# Reading a minibinder interface on an activator of Hsp90 ATPase-like protein

The target is an activator of Hsp90 ATPase-like protein from Bacteroidota, possibly one domain of it: MKTLHFEIKINAPTSKVYQTMLDKNTFEEWTAEFSPTSRYKGSWDKGSKILFLSDDADGKACGMVSRINENRANEFVSIEHTGILEDGEEIIVGEKVDAFAGALEEYTFISENGTTILKIRMDSAPEWEDYFKESWPRALSKLKEITE

The starting design is a 94-residue minibinder: NEKKKIIEEVERLLILLPFFPDFGFDGWKAVKKFIKKLIKRYNFIDGDSPESEILSKKLEELDRKFKSGEINSKELHKEVTSALREFLEVIKNQ

Structure prediction before any mutation:
Amino acid sequence: MKTLHFEIKINAPTSKVYQTMLDKNTFEEWTAEFSPTSRYKGSWDKGSKILFLSDDADGKACGMVSRINENRANEFVSIEHTGILEDGEEIIVGEKVDAFAGALEEYTFISENGTTILKIRMDSAPEWEDYFKESWPRALSKLKEITE
Amino acid sequence: NEKKKIIEEVERLLILLPFFPDFGFDGWKAVKKFIKKLIKRYNFIDGDSPESEILSKKLEELDRKFKSGEINSKELHKEVTSALREFLEVIKNQ
Repeated sequence: MKTLHFEIKINAPTSKVYQTMLDKNTFEEWTAEFSPTSRYKGSWDKGSKILFLSDDADGKACGMVSRINENRANEFVSIEHTGILEDGEEIIVGEKVDAFAGALEEYTFISENGTTILKIRMDSAPEWEDYFKESWPRALSKLKEITE
Repeated sequence: NEKKKIIEEVERLLILLPFFPDFGFDGWKAVKKFIKKLIKRYNFIDGDSPESEILSKKLEELDRKFKSGEINSKELHKEVTSALREFLEVIKNQ
């Protein structure tokens, strides 16, 4: 696992950036840069299970089983990835899951003169490092566009 | 030990590919680069082999089809996933 960092300045208050980032409809808009069918099911409340989903070529839902490690509104969100959804089954134990279980994805919202510095920290498998280095800046640019 | 590491890396990629079922040009560039490096490592261990040649030829075919628009990113994703599963099956059973 490698830790990746991304950052963007958004000309909006942290409350608006946080809301736009997490709200179901706007979440789908900015995360479409990763996958056109990207969505979530579940709650952002601390301790809740949340599924991050996309559709495969056959139209079946796939994605990550995750837990909200922390949610401090307008300040910090920490997501712990715990398993996968494959063929309608949540797989949270076993050798495949052990390769990435406990990987963190974290959002930090810093207020600066009525604007937001948004920092992303994520653990990534080395196989996906180059993908995230190209896709995260595009997704964050979309989030900025939606929020401003 | 190195072959076991290659098996684990293919398995991890297959676990993670469904998270990005429509990964576009960026995802393809990353996945193609990773698989090419993996083939190179595999051939260093066992020399040139039928299974790595099949995978290498499939990647070249898929790259051409995707760049020309003959297949879209979802079709590409499905085809590369299938090719990796076939490679994995062969190398696990050796």

The target site includes the helical aromatics Trp128, Tyr131 and Phe132, with charged Glu127, Asp130, Glu134 and Arg138 nearby. Its strands contribute Cys62, Met64 and Ile84, along with acidic Asp56 and Glu86. The binder approaches mainly through helix 1, helix 2 and the loop between them.

Every structure and binding outcome here comes from computational prediction, not measurement. Each design is compared with its parent, the best design so far. Replaced residues always belong to the binder, and the partners they contact belong to the target.

## The binder's loop and flanking helices

Q: Design 1 combines D22N, K33R and F34I. In the loop, Asp22 rests against Pro36. On helix 2, Lys33 forms a salt bridge with Asp130, and Phe34 contacts Glu127. How does it fare?

A: It ranks worse, and the parent stays. No reliable complex is predicted, so contacts cannot show which replacement matters.

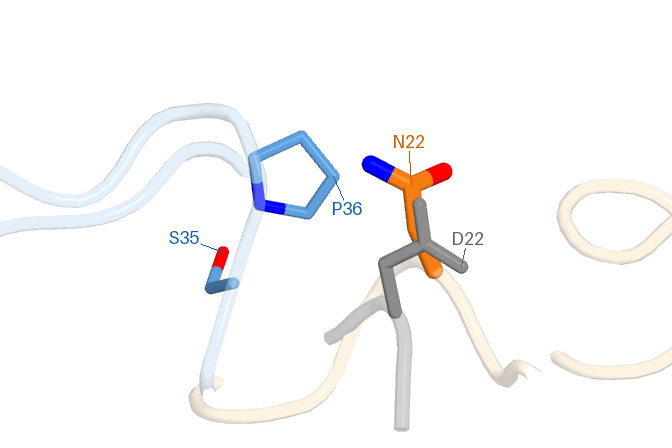
D22N is shown near Ser35 and Pro36, with the old side chain gray, the new one orange and target residues blue. Each close-up shows one of several predicted models, with close polar atoms joined by dashes; the text counts only contacts that most of the models share.

Q: Design 2 pairs I15L with G27F. Ile15, on helix 1, lies against Lys96, while Gly27, on helix 2, grazes Tyr131. What happens?

A: Predicted affinity decreases sharply, and the binder's placement is uncertain. A ring may crowd the space that glycine leaves open, though leucine's different branching could also matter.

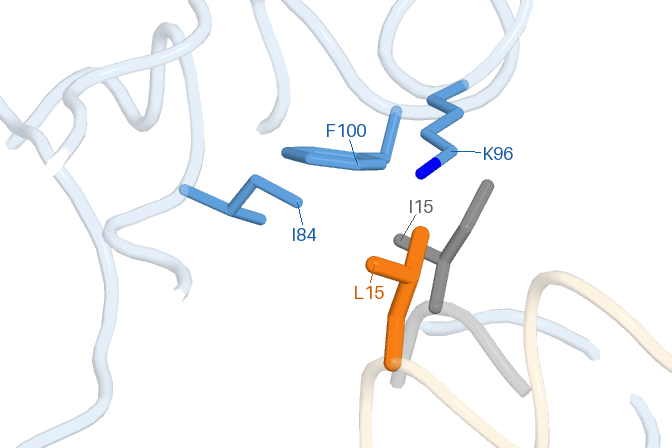
I15L is shown with target Ile84, Lys96 and Phe100.

Q: Design 3 carries E9A, D26N and G27F. Glu9, on helix 1, brushes Glu127, as Gly27 does Tyr131. Asp26, on helix 2, pairs with Arg138 but also touches like-charged Glu134. What is the net effect?

A: It is expected to be a much weaker binder, with no dependable binding geometry. Neutral asparagine would ease repulsion but forfeit the salt bridge, and Phe27 is again a suspect.

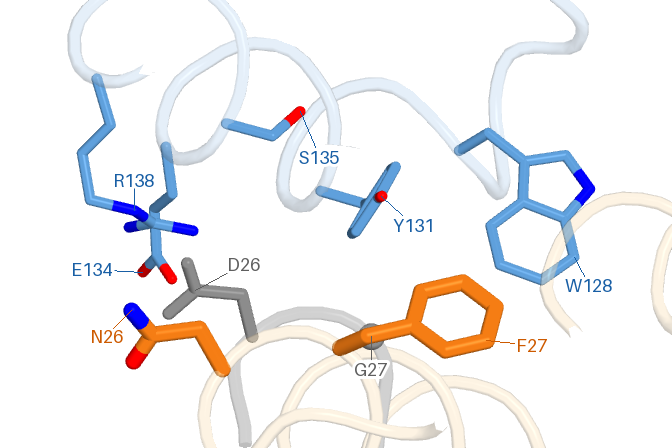
D26N and G27F appear with target Tyr131, Glu134 and Arg138.

## Helix 1 and the target's strands and aromatics

Q: Design 4 introduces E8K, P18K and F23T. On helix 1, Glu8 sits near like-charged Glu95, and Pro18 touches Cys62. Phe23, in the loop, has no consistent partner. How does it compare?

A: It ranks better and becomes the parent. Lys18 forms a salt bridge with Asp56 and contacts Cys62 and Glu86, Thr23 meets Tyr131, and Lys8 skims Glu95 and Glu127. The binder shifts: its Ile15 gains contact with target Trp128, while its Leu17 and Phe20 lose theirs. Positive charge plausibly suits this acidic surface, but no single replacement can take the credit.

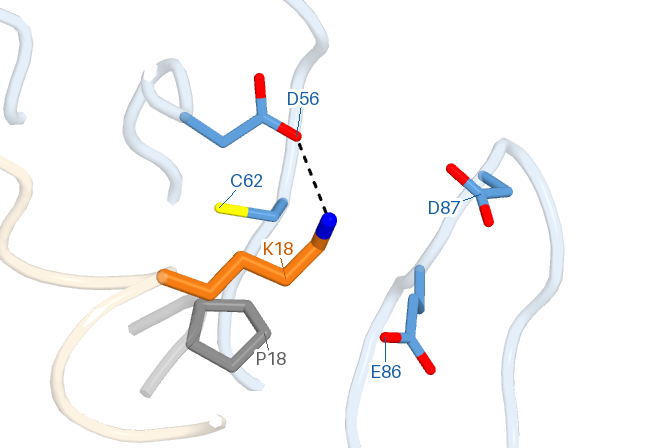
P18K is shown among target Asp56, Cys62, Glu86 and Asp87.

Q: Design 5 makes F19Y, A30F and F34Y. Phe19, on helix 1, nestles among Cys62, Gly63, Met64, Ile84 and Trp128, with a backbone hydrogen bond to Ser54. Ala30, on helix 2, contacts Asp130 and Tyr131, and Phe34 contacts Glu127. What follows?

A: The combination is predicted to be strongly deleterious, and the complex is poorly defined. A hydroxyl may not suit the greasy pocket around position 19, and a ring may not fit at position 30.

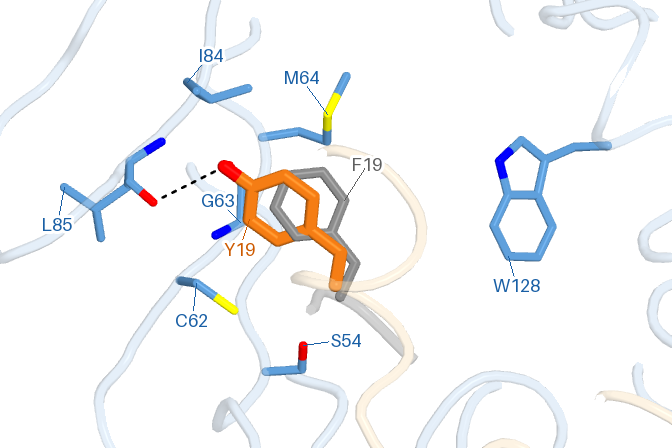
F19Y appears with target Cys62, Met64, Ile84 and Trp128.

Q: Design 6 alters helix 1 with L13H, L16K and F19L. Leu13 grazes Glu127 and Trp128, Leu16 leans on Trp128 and Tyr131, and Phe19 occupies the Met64 and Ile84 pocket. How does it rank?

A: It ranks far worse, without a trustworthy placement. Burying lysine's charge against two aromatic rings is one plausible cost.

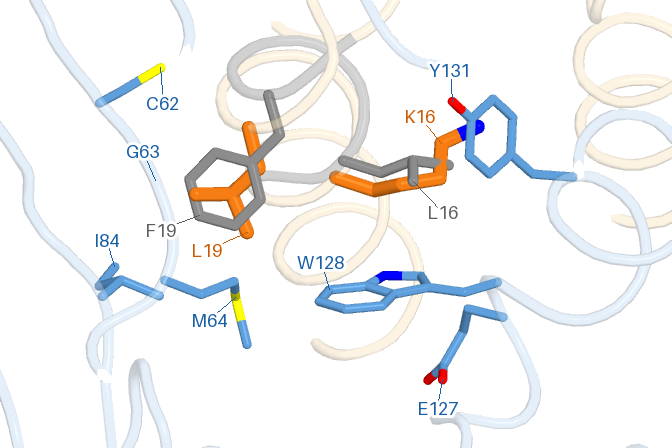
F19L and L16K are shown with target Met64, Ile84, Trp128 and Tyr131.

Q: Design 7 combines K18H, F20L and K33A. Lys18 bridges to Asp56 and Lys33 to Asp130. In the loop, Phe20 sits against the target's Phe34, Tyr131 and Phe132. What is predicted?

A: Predicted affinity decreases greatly, and no reliable arrangement emerges. Removing two positive charges and a ring from an aromatic cluster could all contribute.

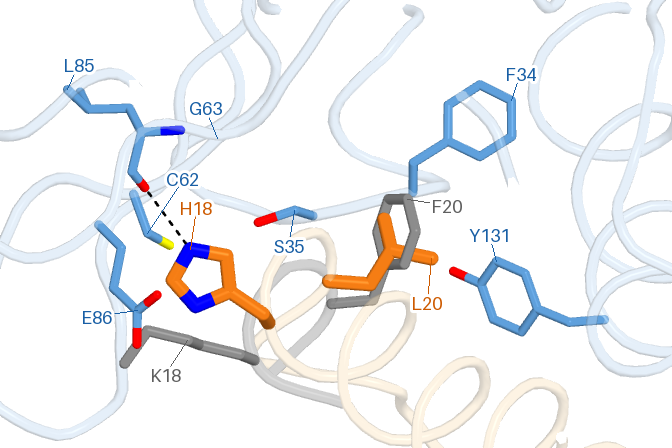
K18H and F20L appear with target Phe34, Cys62, Glu86 and Tyr131.

Q: Design 8 carries R12K, L16M and D26H. Arg12, on helix 1, contacts Ala99, pairs with Glu127 and makes a backbone hydrogen bond with Trp128. Leu16 touches Trp128 and Tyr131, and Asp26 pairs with Arg138. What results?

A: These replacements are expected to reduce affinity markedly, and the interface is uncertain. Histidine would give up the Arg138 salt bridge, and flexible methionine may fit the rings less snugly than leucine.

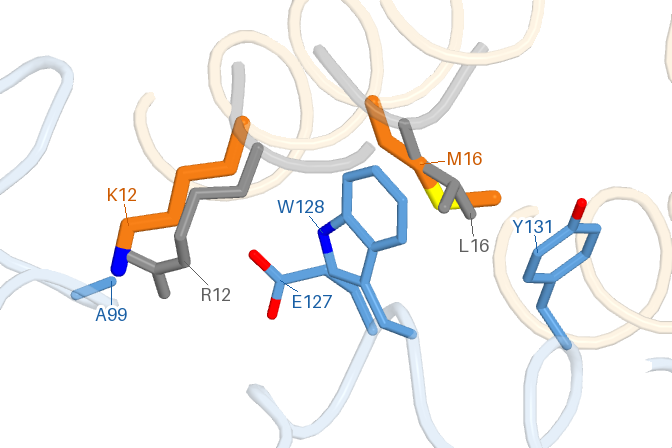
R12K and L16M are shown with target Ala99, Glu127, Trp128 and Tyr131.

Q: Design 9 introduces L16K, F20R and F34V. Leu16 and Phe20 flank Tyr131, while the binder's Phe34 touches Glu127. How does it fare?

A: It is expected to be a far weaker binder, with no convincing docked position. Two charges in the aromatic patch would probably be costly to strip of water.

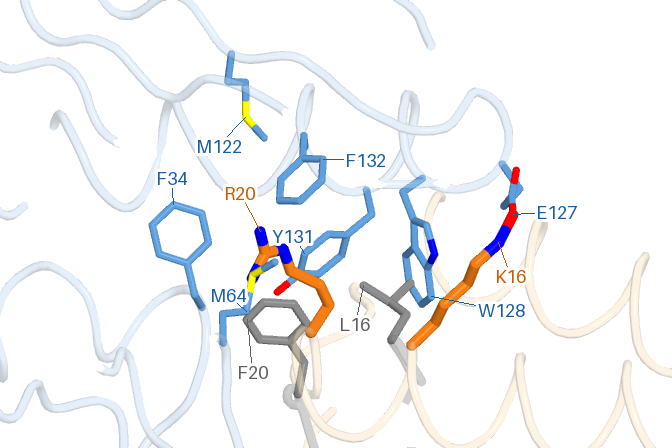
F20R and L16K appear with target Phe34, Trp128, Tyr131 and Phe132.

## Around the target's Glu127 and Glu86

Q: Design 10 pairs G27F with F34I. Gly27 lightly touches Tyr131, and the binder's Phe34 contacts Glu127. How does it compare?

A: It ranks worse. Phe27 reaches Trp128 and Tyr131, and Ile34 touches Glu127 and Trp128, but binder Arg12 loses its Glu127 salt bridge and its hydrogen bond with Trp128. The added bulk on helix 2 may disturb helix 1's seating.

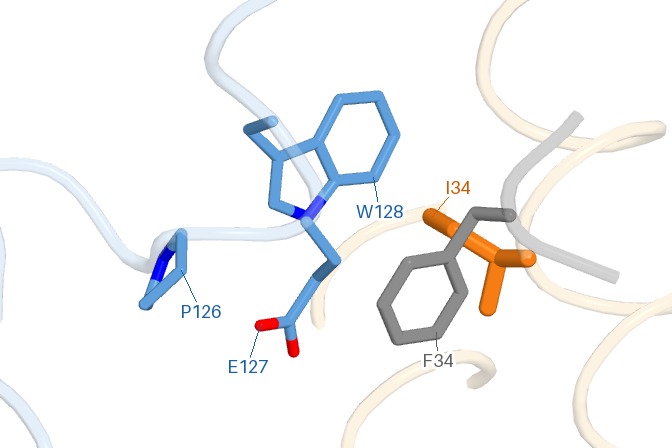
F34I is shown with target Pro126, Glu127 and Trp128.

Q: Design 11 makes K18R and F34Y. Lys18 pairs with Asp56 and touches Cys62 and Glu86, while the binder's Phe34 lies against Glu127. What happens?

A: The pair is predicted to be roughly neutral, so the parent stays. Arg18 forms salt bridges with Asp56, Glu86 and Asp87 but leaves Cys62, and Tyr34 still contacts Glu127. Extra salt bridges may add little where water competes for the charges.

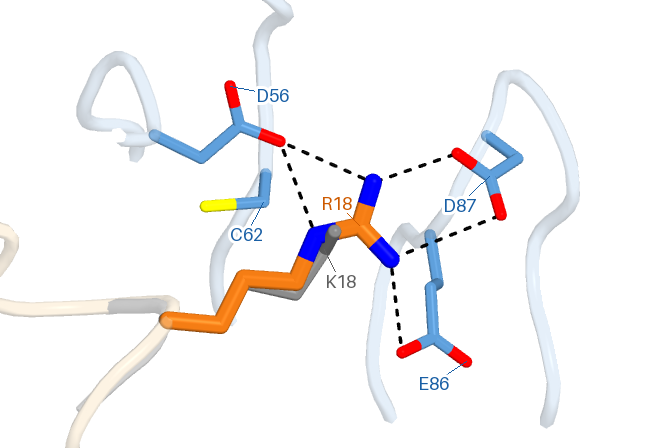
K18R appears among target Asp56, Cys62, Glu86 and Asp87.

Q: Design 12 combines E9N, I15Y and L16M. Glu9 brushes Glu127, Ile15 and Leu16 both touch Trp128, and Leu16 also meets Tyr131. What is the outcome?

A: Predicted affinity decreases steeply, and the binding mode is unresolved. Reshaping two neighboring side chains may spoil the fit around target Trp128.

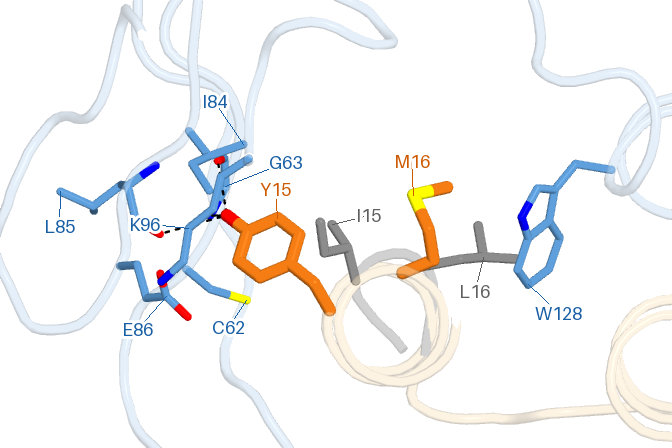
I15Y and L16M are shown with target Ile84, Lys96 and Trp128.

Q: Design 13 carries R12S, F19I and K33R. Arg12 engages Ala99, Glu127 and Trp128, Phe19 occupies the Met64 and Ile84 pocket, and Lys33 pairs with Asp130. What follows?

A: It is expected to be a stronger binder and becomes the parent. Ser12 hydrogen-bonds with Glu127 and Trp128, Ile19 keeps Met64, Ile84 and Trp128, and Arg33 only grazes Asp130 and Glu134. Binder Lys18 switches its salt bridge from Asp56 to Glu86, and binder Pro21 gains contact with Ser54 and Asp55. Smaller side chains at 12 and 19 may seat helix 1 better, though neither is tested alone.

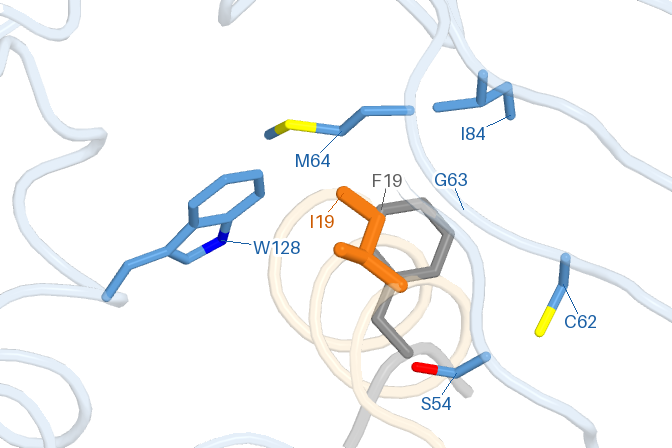
F19I appears with target Cys62, Met64, Ile84 and Trp128.

Q: Design 14 pairs E9A with F34I. The binder's Glu9 and Phe34 both now lie against Glu127. How does it rank?

A: It ranks far better and becomes the parent. Ala9 still touches Glu127, while Ile34 contacts Asp130. Removing an acid beside an acid probably helps. Both replacements also occur in lower-ranked designs, however, so their value seems to depend on the parent and the accompanying changes.

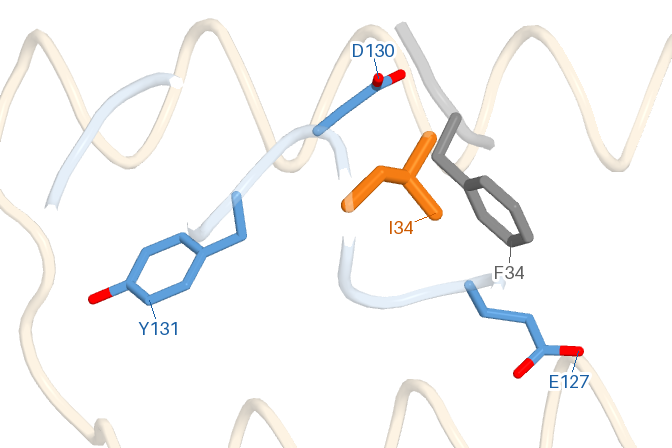
F34I is shown with target Glu127, Asp130 and Tyr131.

## Around the target's Trp128 and Tyr131

Q: Design 15 introduces I15L, G27F and S73G. Ile15 contacts Lys96, Phe100 and Trp128, and Gly27 skims Tyr131 and Arg138. Ser73, on helix 4, has no lasting partner. What is predicted?

A: The set is predicted to be highly deleterious. Leu15 trades Lys96 for Ile84, and Gly73 stays off the interface. Phe27 presses against Tyr131, which loses contact with binder Thr23, suggesting crowding. Glycine could also loosen helix 4.

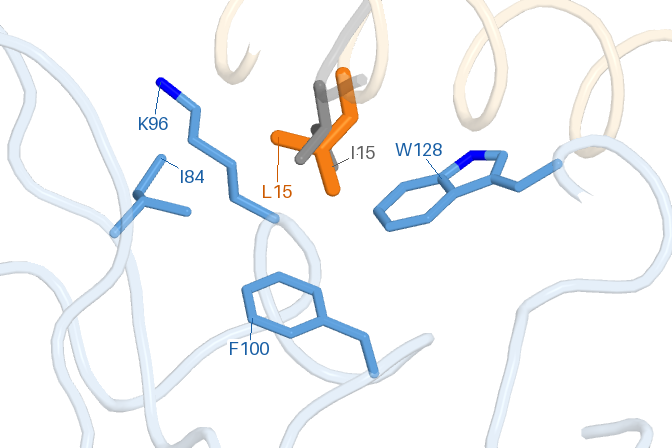
I15L appears with target Ile84, Lys96, Phe100 and Trp128.

Q: Design 16 makes I15G, F20V and A30V. Ile15 meets Lys96, Phe100 and Trp128, Phe20 meets the target's Phe34, Tyr131 and Phe132, and Ala30 meets Tyr131 and Glu134. How does it fare?

A: The changes are expected to reduce affinity greatly. Gly15 hardly reaches Trp128, Val20 retains only Tyr131, and Val30 adds Asp130. Binder Glu11 also comes near like-charged Glu95. Lost hydrophobic contact is the likeliest cause.

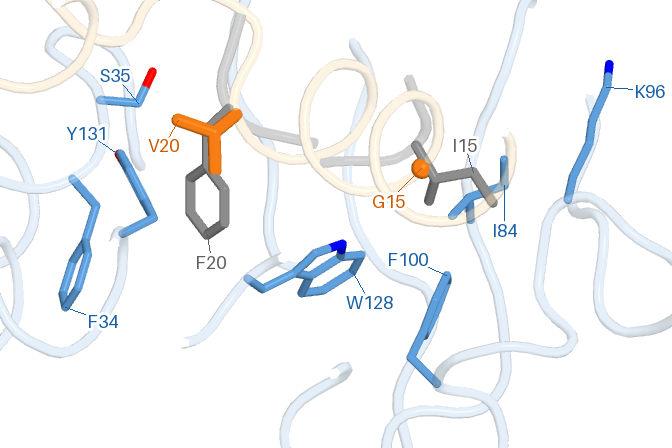
F20V and I15G are shown with target Phe34, Phe100, Trp128 and Tyr131.

Q: Design 17 combines S12L, K18F and A30Y. Ser12 hydrogen-bonds with Glu127 and Trp128, Lys18 touches Cys62 and Glu86, and Ala30 touches Tyr131 and Glu134. What results?

A: It ranks far worse. Leu12 contacts Ala99 and Ala125 but keeps only the backbone hydrogen bond. Phe18 adds Ile84 and Leu85, and Tyr30 hydrogen-bonds with Glu134. Binder Ile19 loses Ile84 and Trp128, so the larger side chains may be prying it from its pocket.

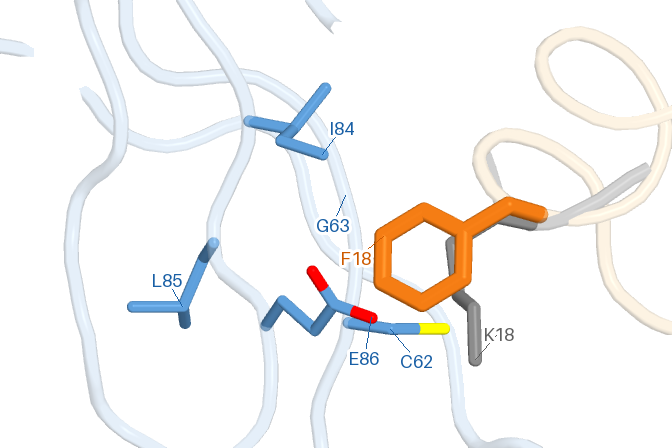
K18F appears with target Cys62, Ile84, Leu85 and Glu86.

## The whole interface

Design 14 is the best overall and ranks far better than the start, with a confidently predicted interface. It carries E8K, E9A, R12S, P18K, F19I, F23T, K33R and F34I.

Its sequence is: NEKKKIIKAVESLLILLKIFPDTGFDGWKAVKRIIKKLIKRYNFIDGDSPESEILSKKLEELDRKFKSGEINSKELHKEVTSALREFLEVIKNQ

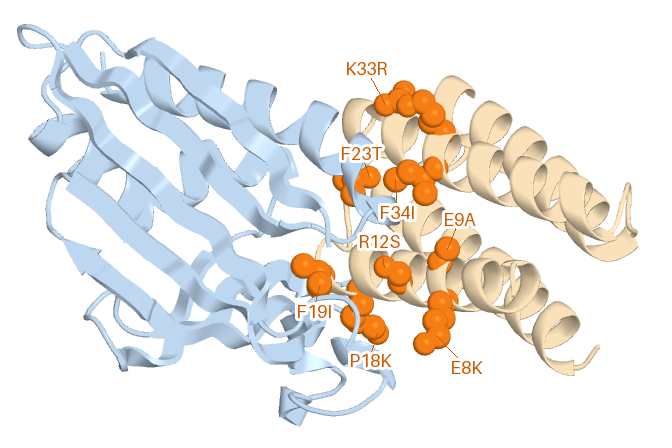
The final complex is shown with the target pale blue, the binder pale orange and side chains that differ from the start as orange spheres.

Since replacements always come in groups, preferences at single positions are inferences. The predictions favor a closely fitted hydrophobic center: binder Ile15 and Leu16 against target Trp128, Ile19 against target Met64 and Ile84, and Phe20 against the target's Phe34, Tyr131 and Phe132. In the binder's loop, Pro21 rests on target residues 54 to 56, and Thr23 on Tyr131.

At the rim, they favor small binder residues, Ala9 and Ser12, beside target Glu127, with serine supplying hydrogen bonds. Binder position 18 suits lysine or arginine near target Glu86. On helix 2, binder Asp26 pairs with target Arg138, and Ile34 and Lys37 flank target Asp130.

The predictions disfavor charge at binder positions 16 and 20, shrinking the side chains at 15 and 20, neutralizing Asp26, and adding bulk at Gly27 or Ala30, where new contacts can coincide with losses elsewhere.